The target is a DsrE family protein from Actinomycetota: MKILYLGITGASDPTRASIPLHVAANGSVEAGQECAVVLAGDATELVSRETAERVEGVGVPPAKELFQKLLDHQVPVYV

The starting design was an antibody Fv: VH: QVQLVQSGAEVKKPGASVKVSCKASGYTPLSSRVSWVRQAPGQGIEWMGWIHDLTDSANYAQKVQGRVTMTTDRSTSTAYMDLRSLRSDDTAVYYCARRPTITSLSQPKEPGKLVWGQGTTVTVSS VL: DVVMTQSPLSLPVTLGQPASISCRSSQSSVHSNGNTYRNWFQQRPGQSPRRLIYKLSNRDSGVPDRFSGSGSGTDFTLKISRVEAEDVGFYYCMQRQVRSATFGGGTKVEIK

Predicted starting complex, target first:
């Protein structure tokens, strides 16, 4: 079973922006569950290098570390 | 599409160093891991290491640990592999490869496609 | 370090017939947390390597469906259902951990 995570929140709310990335990277990946992430709406701004470098939510890892983990585990991220 | 262009061939003496560049052109993804491999004449492929260009986090193969440094220059979309204290058995073709983090929904059939440079021949001879 | 053992080292094939290449890793393979990944690469003469299969059985973009990957435990296999002339070259297995990767020694595929 594959899980598709949908992110729709941009950098104006760093915690909400990070949640789909965090659950994919630290939930599904750690459980050995195949997944993918789609970024849509305001979340499309997260694909800017400048934005990804500065996004850090409360109680979640920085977005740049979440993207690195998704890449390392070959989790597709679509925009 | 993304293309990787590597620096030209190098001839070096034992004990010298070499720095190979790998420039991405065209669409530049948000983040990628730049991997480096080499292939000695008539031999198979040997992994050397990789670097994540968003975090600057690098990992190196044990065989070259201590002699290699991998870096990126975000402003020019160029990755570098600096190999020091060269030996004759470092003679090889060196390849870079990039795996983009982000794939466009308009082209979903190419998610995470691995893109390779053309190779850089490094010859180490006395 | 992980050692990857490929067999055969040389594989002469007949056009239109199936071919199979095996790879065995020296260390534990798949964990439930997905920390180990298995890939297959093709290198045609005079060209850069090309990834064919990632995560054991997923074909990379543009790879014909005659290529398939499978495996369990420490063993994994690349199959070509019907060999074509363009399939000549070297094939490498690779196992990747979170912080390292290891290639197999290669298999030369050539037409009989």
């Amino acid at each position: 079973m594959k899980i598709l995570y949908l992110g729709i929140t941009g950098a104006s709310d760093p915690t909400r922006a990070s949640i789909p990335l965090h659950v994919a990277a630290n939930g599904s990946v750690e459980a050995g569950q195949e997944c993918a992430v789609v970024l849509a709406g305001d979340a499309t701004e997260l694909v800017s290098r400048e934005t990804a470098e500065r996004v850090e939510g409360v109680g979640v890892p920085p977005a740049k570390e979440l993207f690195q983990k998704l890449l390392d585990h070959q989790v597709p991220v679509y925009v | 599409q993304v293309q990787l262009v590597q620096s030209g061939a190098e001839v070096k003496k034992p004990g010298a160093s070499v720095k190979v560049s790998c420039k991405a052109s065209g669409y530049t993804p948000l983040s990628s891991r730049v991997s480096w491999v080499r292939q000695a004449p008539g031999q198979g492929i040997e992994w050397m290491g990789w670097i994540h260009d968003l975090t600057d986090s690098a990992n190196y193969a044990q065989k070259v640990q201590g002699r290699v440094t991998m870096t990126t220059d975000r402003s020019t979309s160029t990755a570098y592999m600096d190999l020091r204290s060269l030996r004759s058995d470092d003679t090889a073709v060196y390849y870079c490869a990039r795996r983009p983090t982000i794939t466009s929904l308009s082209q979903p059939k190419e998610p995470g496609k691995l893109v390779w440079g053309q190779g850089t021949t490094v010859t180490v001879s006395s | 370090d992980v050692v990857m053992t490929q067999s055969p080292l040389s594989l002469p094939v007949t056009l239109g017939q199936p071919a199979s290449i095996s790879c065995r890793s020296s260390q534990s393979s798949v964990h439930s947390n997905g920390n180990t990944y298995r890939n297959w690469f093709q290198q045609r003469p005079g060209q850069s390597p090309r990834r064919l299969i990632y995560k054991l059985s997923n074909r990379d973009s543009g790879v014909p469906d005659r290529f398939s990957g499978s495996g369990s435990g420490t063993d994994f296999t690349l199959k070509i259902s019907r060999v074509e002339a363009e399939d000549v070259g070297f094939y490498y297995c690779m196992q990747r951990q979170v912080r390292s990767a290891t290639f197999g020694g290669g298999t030369k595929v050539e037409i009989k």

All structures and outcomes here were computed rather than measured, so every judgment of binding rests on a predicted interface score.

## Round 1: positions in both chains

H:Ile102Pro, L:Tyr37Leu and L:Tyr54Arg together scored far below the starting design. (H: and L: mark the heavy and light chains, each numbered sequentially; unprefixed residues are the target's.) H:Ile102, in CDR-H3, had packed against Val47, Val77 and Val79. L:Tyr37 in CDR-L1 had hydrogen-bonded to His73, and the framework residue L:Tyr54 had rested on Gln74. The variant could not be placed reliably. Proline may have distorted the loop, but losing either tyrosine could also have mattered.

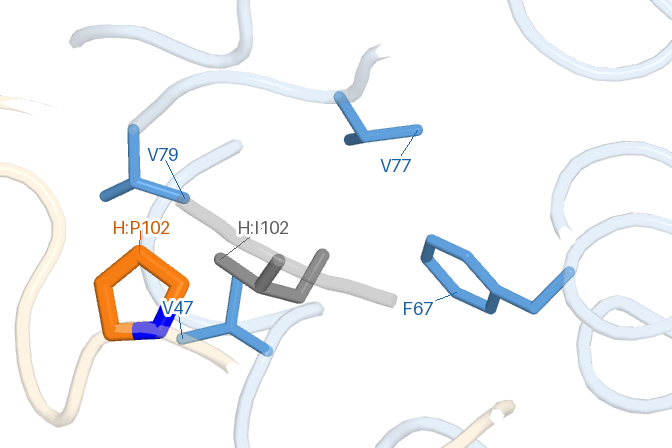
H:Ile102Pro laid onto the earlier pose, with the old side chain gray, the new one orange, and target residues Val47, Phe67, Val77 and Val79 blue. Only one of the repeated predictions is pictured each time, with dashes for its possible hydrogen bonds; some don't hold up in repeat predictions, and the text doesn't count them.

## Round 2: threonine in CDR-H3

H:Thr103Ile scored level with the starting design, which remained the working design. Both residues packed on Tyr78 and formed backbone-to-backbone hydrogen bonds with Val77 and Val79, as neighboring β-strands do. Threonine and isoleucine both branch at the β-carbon and suit an extended backbone, which may explain the tolerance.

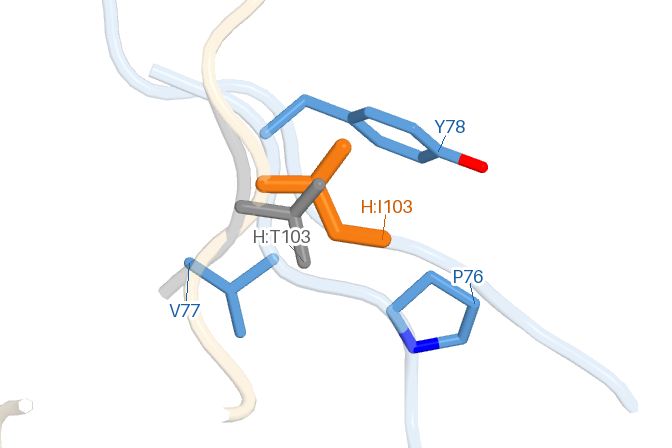
H:Thr103Ile beside Pro76, Val77 and Tyr78.

## Round 3: CDR-H2 and CDR-H3

Combining H:His52Val, H:Thr55Glu and H:Thr103Ile gave a score below the working design. In CDR-H2, H:His52 had hydrogen-bonded to Asp72 and H:Thr55 to Gln68, both on a target helix. No dependable pose emerged for the variant. Since H:Thr103Ile was neutral alone, suspicion fell on the CDR-H2 pair.

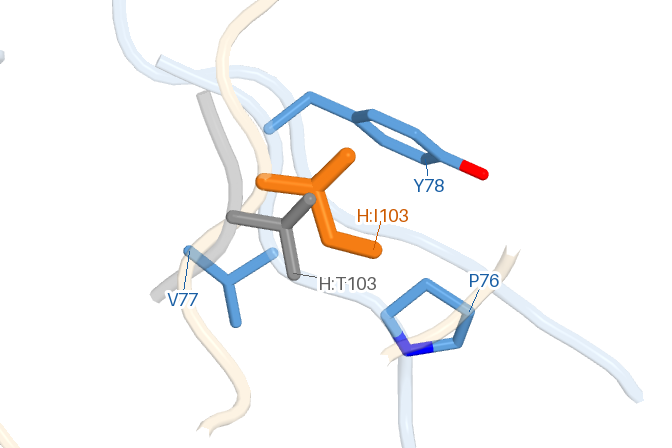
H:Thr103Ile with Pro76, Val77 and Tyr78.

## Round 4: the base of CDR-H3

H:Arg99Thr scored far above the working design and replaced it. The arginine had only grazed Leu71 and Gln74, and the threonine made no lasting target contact, but the pose shifted. H:Leu30 moved from Val47 and Phe67 to Val79, H:His52 reached Leu71, and H:Leu54 reached Val47, while H:Arg33 lost its salt bridge to Asp72. The benefit seemed indirect, perhaps because a smaller residue let the loops settle differently on the hydrophobic surface.

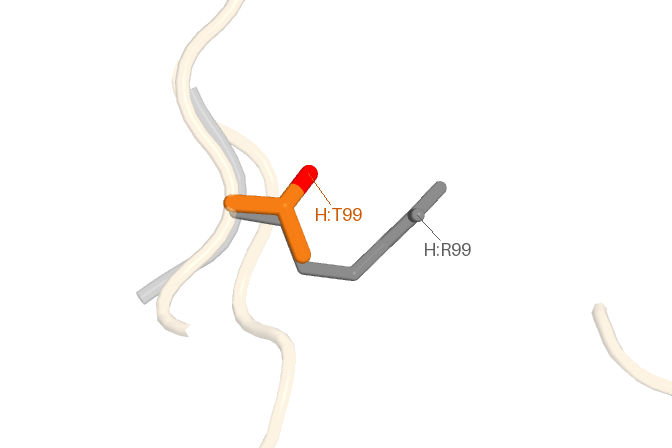
H:Arg99Thr, with the old binder laid onto the new pose and no target residue close enough to draw.

## Round 5: aromatics in CDR-H2

With H:His52Tyr and H:Leu54Phe, the score rose above the working design, and both were carried forward. H:Tyr52 still packed on Leu71 but lacked the histidine's hydrogen bond to Asp72. H:Phe54 kept the leucine's contacts with Val47, Ser48 and Phe67, adding Ala52 and a backbone hydrogen bond to Arg49. Larger rings plausibly covered this mostly nonpolar patch better, though neither substitution was tested alone.

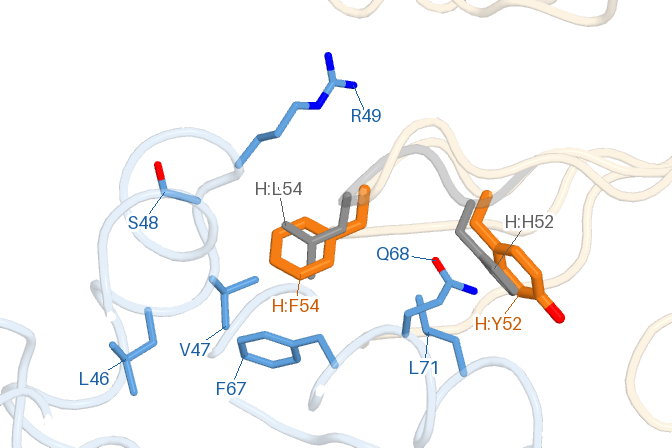
H:Leu54Phe and H:His52Tyr among Val47, Ser48, Arg49, Phe67 and Leu71.

## Round 6: heavy positions 99 and 103

H:Thr99Arg with H:Thr103Val scored about the same as the working design and was not kept. The restored arginine hydrogen-bonded to Gln74. Valine preserved the strand pairing and packed on Tyr78, which the threonine no longer did. Either the effects offset each other, or arginine was acceptable once CDR-H2 had changed.

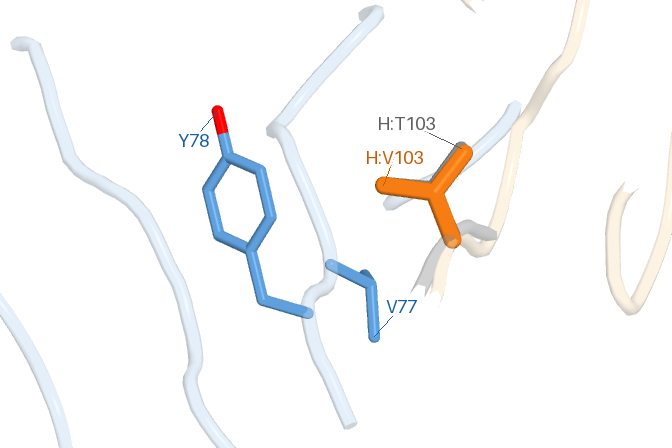
H:Thr103Val next to Val77 and Tyr78.

## Round 7: aliphatic side chains

A variant carrying H:Leu30Ile, H:Thr103Val and H:Pro111Leu scored above the working design and took its place. H:Ile30, in CDR-H1, touched Val47 as well as Val79, and H:Val103 again packed on Tyr78. H:Leu111 reached Pro76 and Tyr78, where proline had made no consistent contact, and H:Pro108 also met Tyr78. Broader nonpolar coverage of the strand probably helped, but the credit belonged to the set.

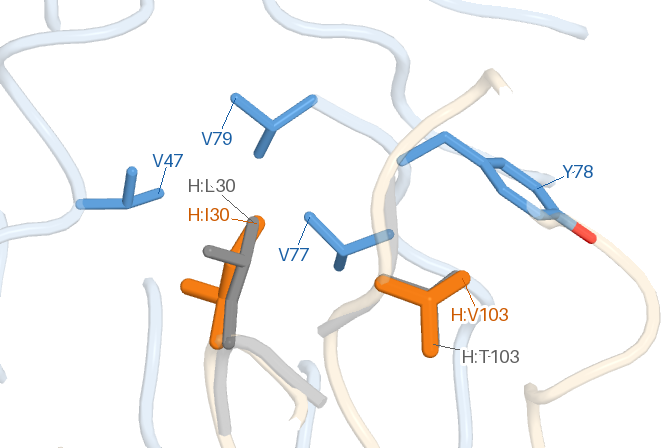
H:Thr103Val and H:Leu30Ile against Val47, Val77, Tyr78 and Val79.

## Round 8: across the heavy-chain loops

H:Ile30Asn, H:Phe54Thr and H:Leu111Phe dropped the score below the working design. H:Asn30 lost hold of Val47 and Val79, and H:Thr54 merely brushed the region that phenylalanine had covered. H:Phe111 kept Pro76 but exchanged Tyr78 for Val75. Putting small polar residues against hydrophobic surface was the likeliest cost.

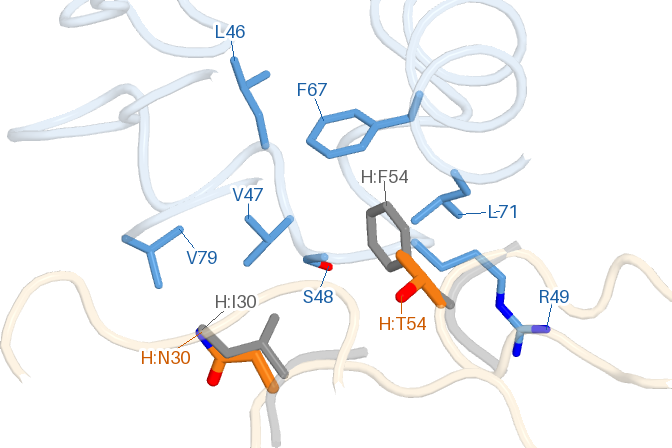
H:Phe54Thr and H:Ile30Asn near Val47, Arg49, Phe67 and Val79.

## Round 9: around Leu71

The combination of H:Ser31Val, H:Thr101Ser and H:Ile102Thr scored far below the working design. H:Val31 gained packing on Phe67 and Leu71, but H:Ser101 retained only a glancing contact with Leu71. H:Thr102 kept Phe67 and Val77 while losing Leu71. Shorter, more polar CDR-H3 side chains may have left gaps that the valine could not make up for.

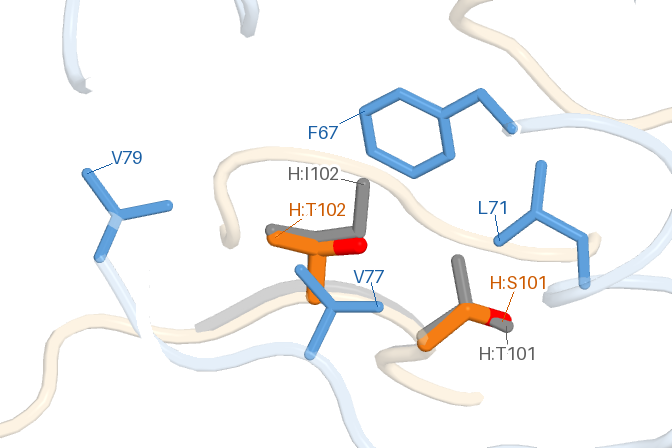
H:Ile102Thr and H:Thr101Ser with Phe67, Leu71, Val77 and Val79.

## Round 10: around Val47

H:Ser31Tyr and H:Phe54Leu left the score essentially unchanged and were set aside. Where serine had scarcely reached the target, H:Tyr31 packed on Val47 and hydrogen-bonded to its backbone. H:Leu54 kept Val47, Ser48 and Phe67 but lost the backbone hydrogen bond to Arg49. A gain may have balanced a loss, or both may have mattered little.

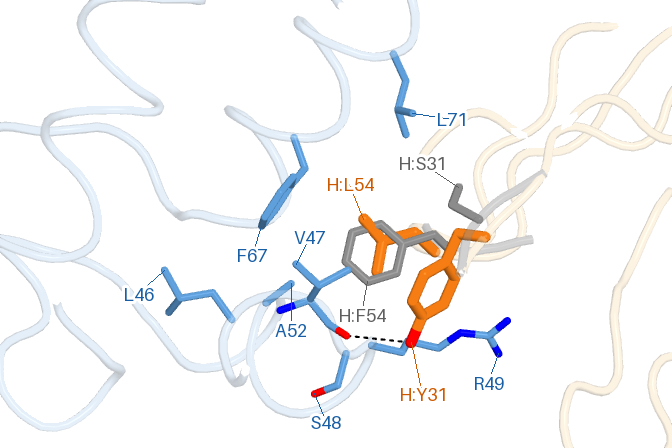
H:Phe54Leu and H:Ser31Tyr near Val47, Ser48, Arg49 and Phe67.

## Round 11: a ring at heavy position 103

H:Val103Phe scored below the working design. The strand pairing and Tyr78 contact survived, and the ring added Pro76. Elsewhere contacts rearranged, with H:Pro108 leaving Tyr78 and H:Ile102 trading Leu71 for Val47. Given that threonine, isoleucine and valine were all tolerated, the position seemed to prefer a compact, β-branched residue.

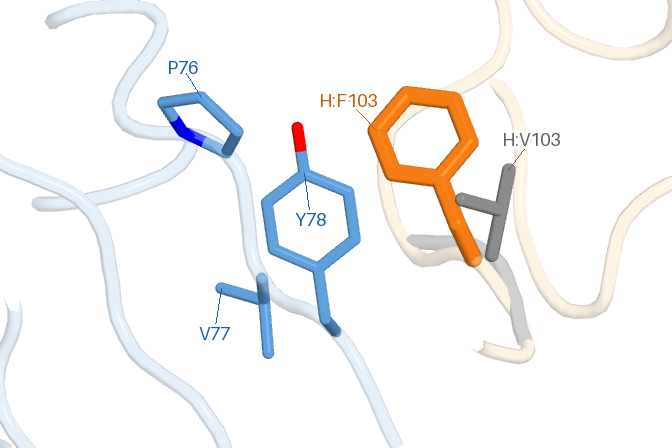
H:Val103Phe alongside Pro76, Val77 and Tyr78.

## Round 12: an isomer at heavy position 102

On its own, H:Ile102Leu lowered the score below the working design. Isoleucine had bridged Phe67 and Leu71 on the helix and Val77 on the strand, whereas leucine held only Val77. The two are equal in size and similarly hydrophobic, so the position of the branch probably decided the fit.

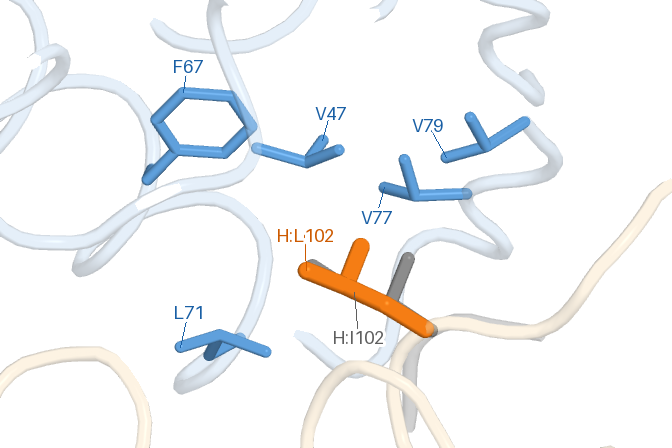
H:Ile102Leu among Val47, Phe67, Leu71, Val77 and Val79.

## Round 13: a longer acid

H:Asp53Glu scored on a par with the working design and was not adopted. Both residues hydrogen-bonded to Arg49 through the binder's backbone, which would explain why side-chain length made little difference.

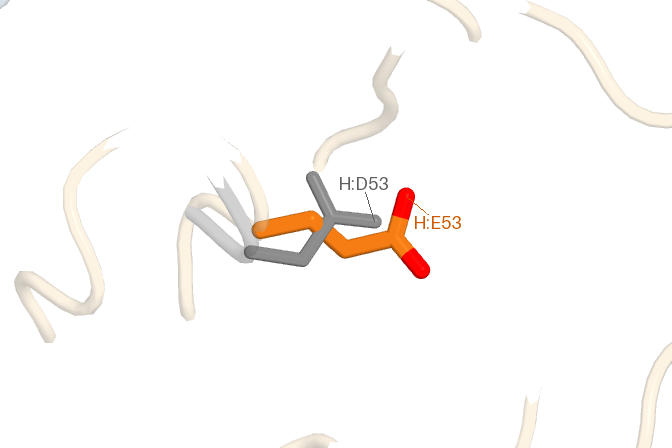
H:Asp53Glu, with no target residue near enough to be drawn.

## Round 14: further along CDR-H3

Together, H:Ser104Thr, H:Leu105Phe and H:Leu111Ile scored far below the working design. H:Ser104 had hardly touched Val79, but H:Leu105 had paired with its backbone, and both leucines had packed on Tyr78. The variant's placement was too uncertain to yield contacts. Reshaping the residues around Tyr78 may have upset the strand pairing, though no single cause could be identified.

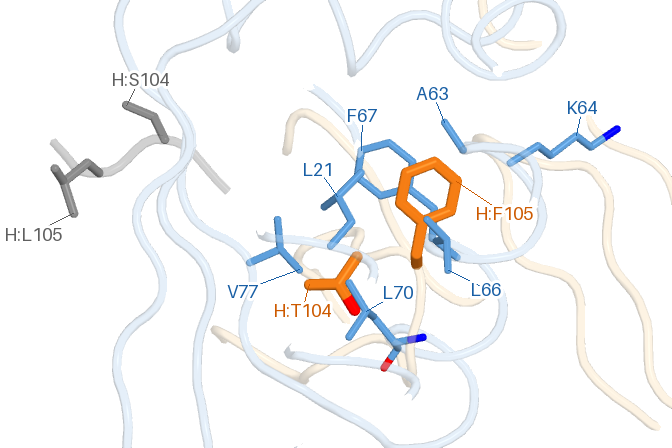
H:Leu105Phe and H:Ser104Thr laid onto the earlier pose, with target residues including Lys64, Leu66, Phe67 and Val77.

## Round 15: facing Arg49

H:Asp56Trp made no real difference to the score, so aspartate stayed. Tryptophan kept the packing on Arg49 but could not form the salt bridge. That charge pair may have been worth little, or the ring's contact with arginine may have compensated.

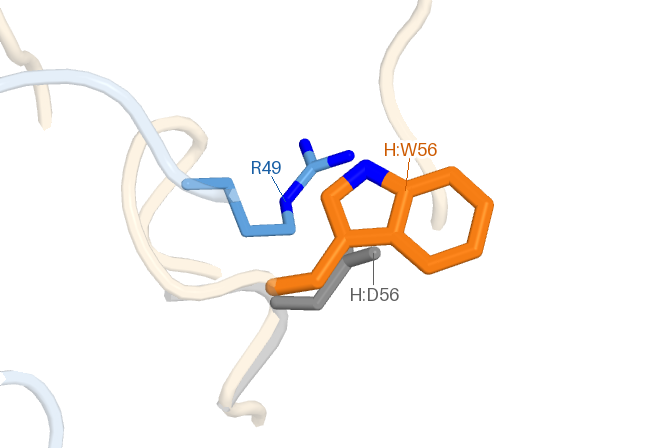
H:Asp56Trp facing Arg49.

## Round 16: a charge in CDR-L1

L:Ser32Lys roughly matched the working design's score and was not retained. Serine had only skimmed Gly32. Lysine packed on Glu30 and Gly32, forming a salt bridge with Glu30 and a hydrogen bond to its backbone, while H:Tyr52 lost a hydrogen bond to the Leu71 backbone. New polar contacts often bring little net gain because they replace interactions with water.

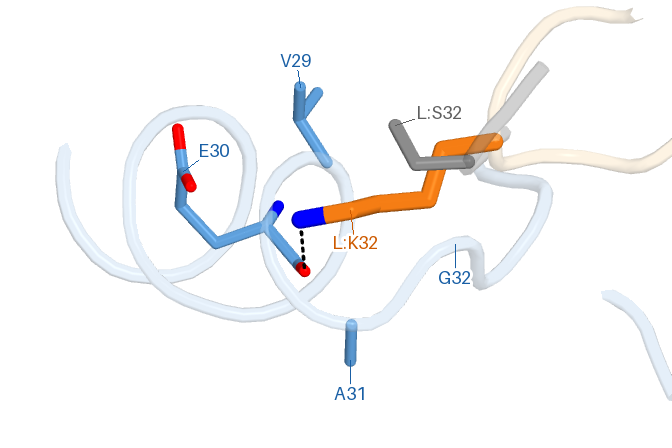
L:Ser32Lys by Val29, Glu30, Ala31 and Gly32.

## Round 17: a charge in CDR-L3

L:Arg99Tyr scored neither above nor below the working design, which stood. Packing on Asp72 replaced the salt bridge to it, suggesting that this charge pair was also dispensable.

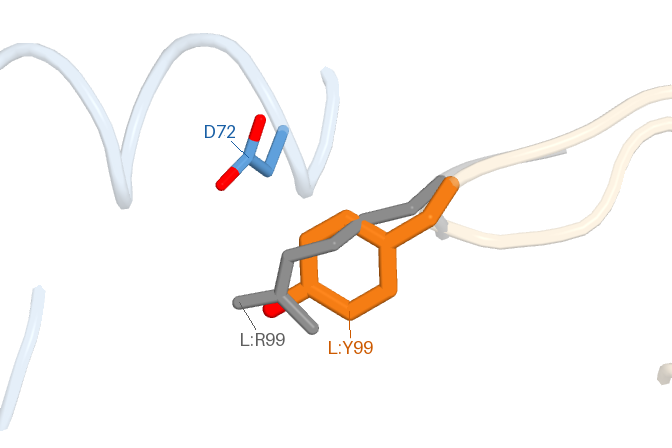
L:Arg99Tyr next to Asp72.

## The resulting design

The best design was the one from round 7, which scored far above the start and had a confidently predicted interface. It carried H:Leu30Ile, H:His52Tyr, H:Leu54Phe, H:Arg99Thr, H:Thr103Val and H:Pro111Leu.

Its sequence was: VH: QVQLVQSGAEVKKPGASVKVSCKASGYTPISSRVSWVRQAPGQGIEWMGWIYDFTDSANYAQKVQGRVTMTTDRSTSTAYMDLRSLRSDDTAVYYCARTPTIVSLSQPKELGKLVWGQGTTVTVSS VL: DVVMTQSPLSLPVTLGQPASISCRSSQSSVHSNGNTYRNWFQQRPGQSPRRLIYKLSNRDSGVPDRFSGSGSGTDFTLKISRVEAEDVGFYYCMQRQVRSATFGGGTKVEIK

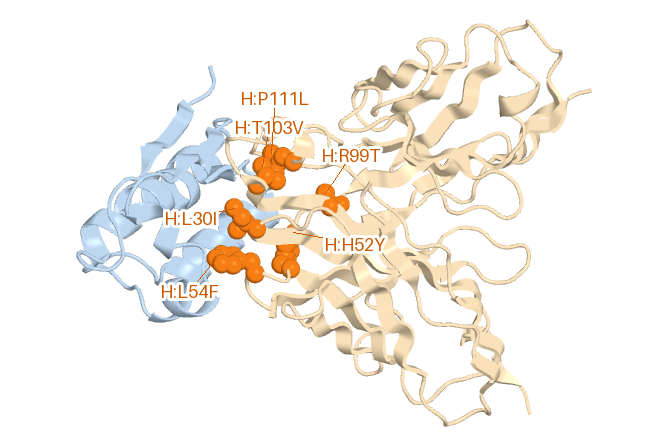
The whole final complex, with the target pale blue, the binder pale orange, and side chains that differ from the start as orange spheres.

## What this target wants

The predictions favored a CDR-H3 that paired with the Val77–Val79 strand through the backbones of H:103 and H:105. They favored isoleucine at H:102 to span Phe67, Leu71 and Val77, and a compact, β-branched residue at H:103. The best design also covered Tyr78 with leucines at H:105 and H:111, Val47 and Val79 with isoleucine at H:30, Leu71 with tyrosine at H:52, and Val47 and Phe67 with phenylalanine at H:54, although these were only tested in combinations. Threonine at H:99 brought the largest gain, apparently by shifting the pose, but may not have remained essential.

The predictions disfavored leucine at H:102, phenylalanine at H:103, and combinations that put small polar residues on the hydrophobic patch or reshaped the leucines around Tyr78. Removing the salt bridges at H:56 or L:99, or adding one at L:32, changed little. Predicted binding depended more on backbone pairing and well-fitted nonpolar side chains than on charge.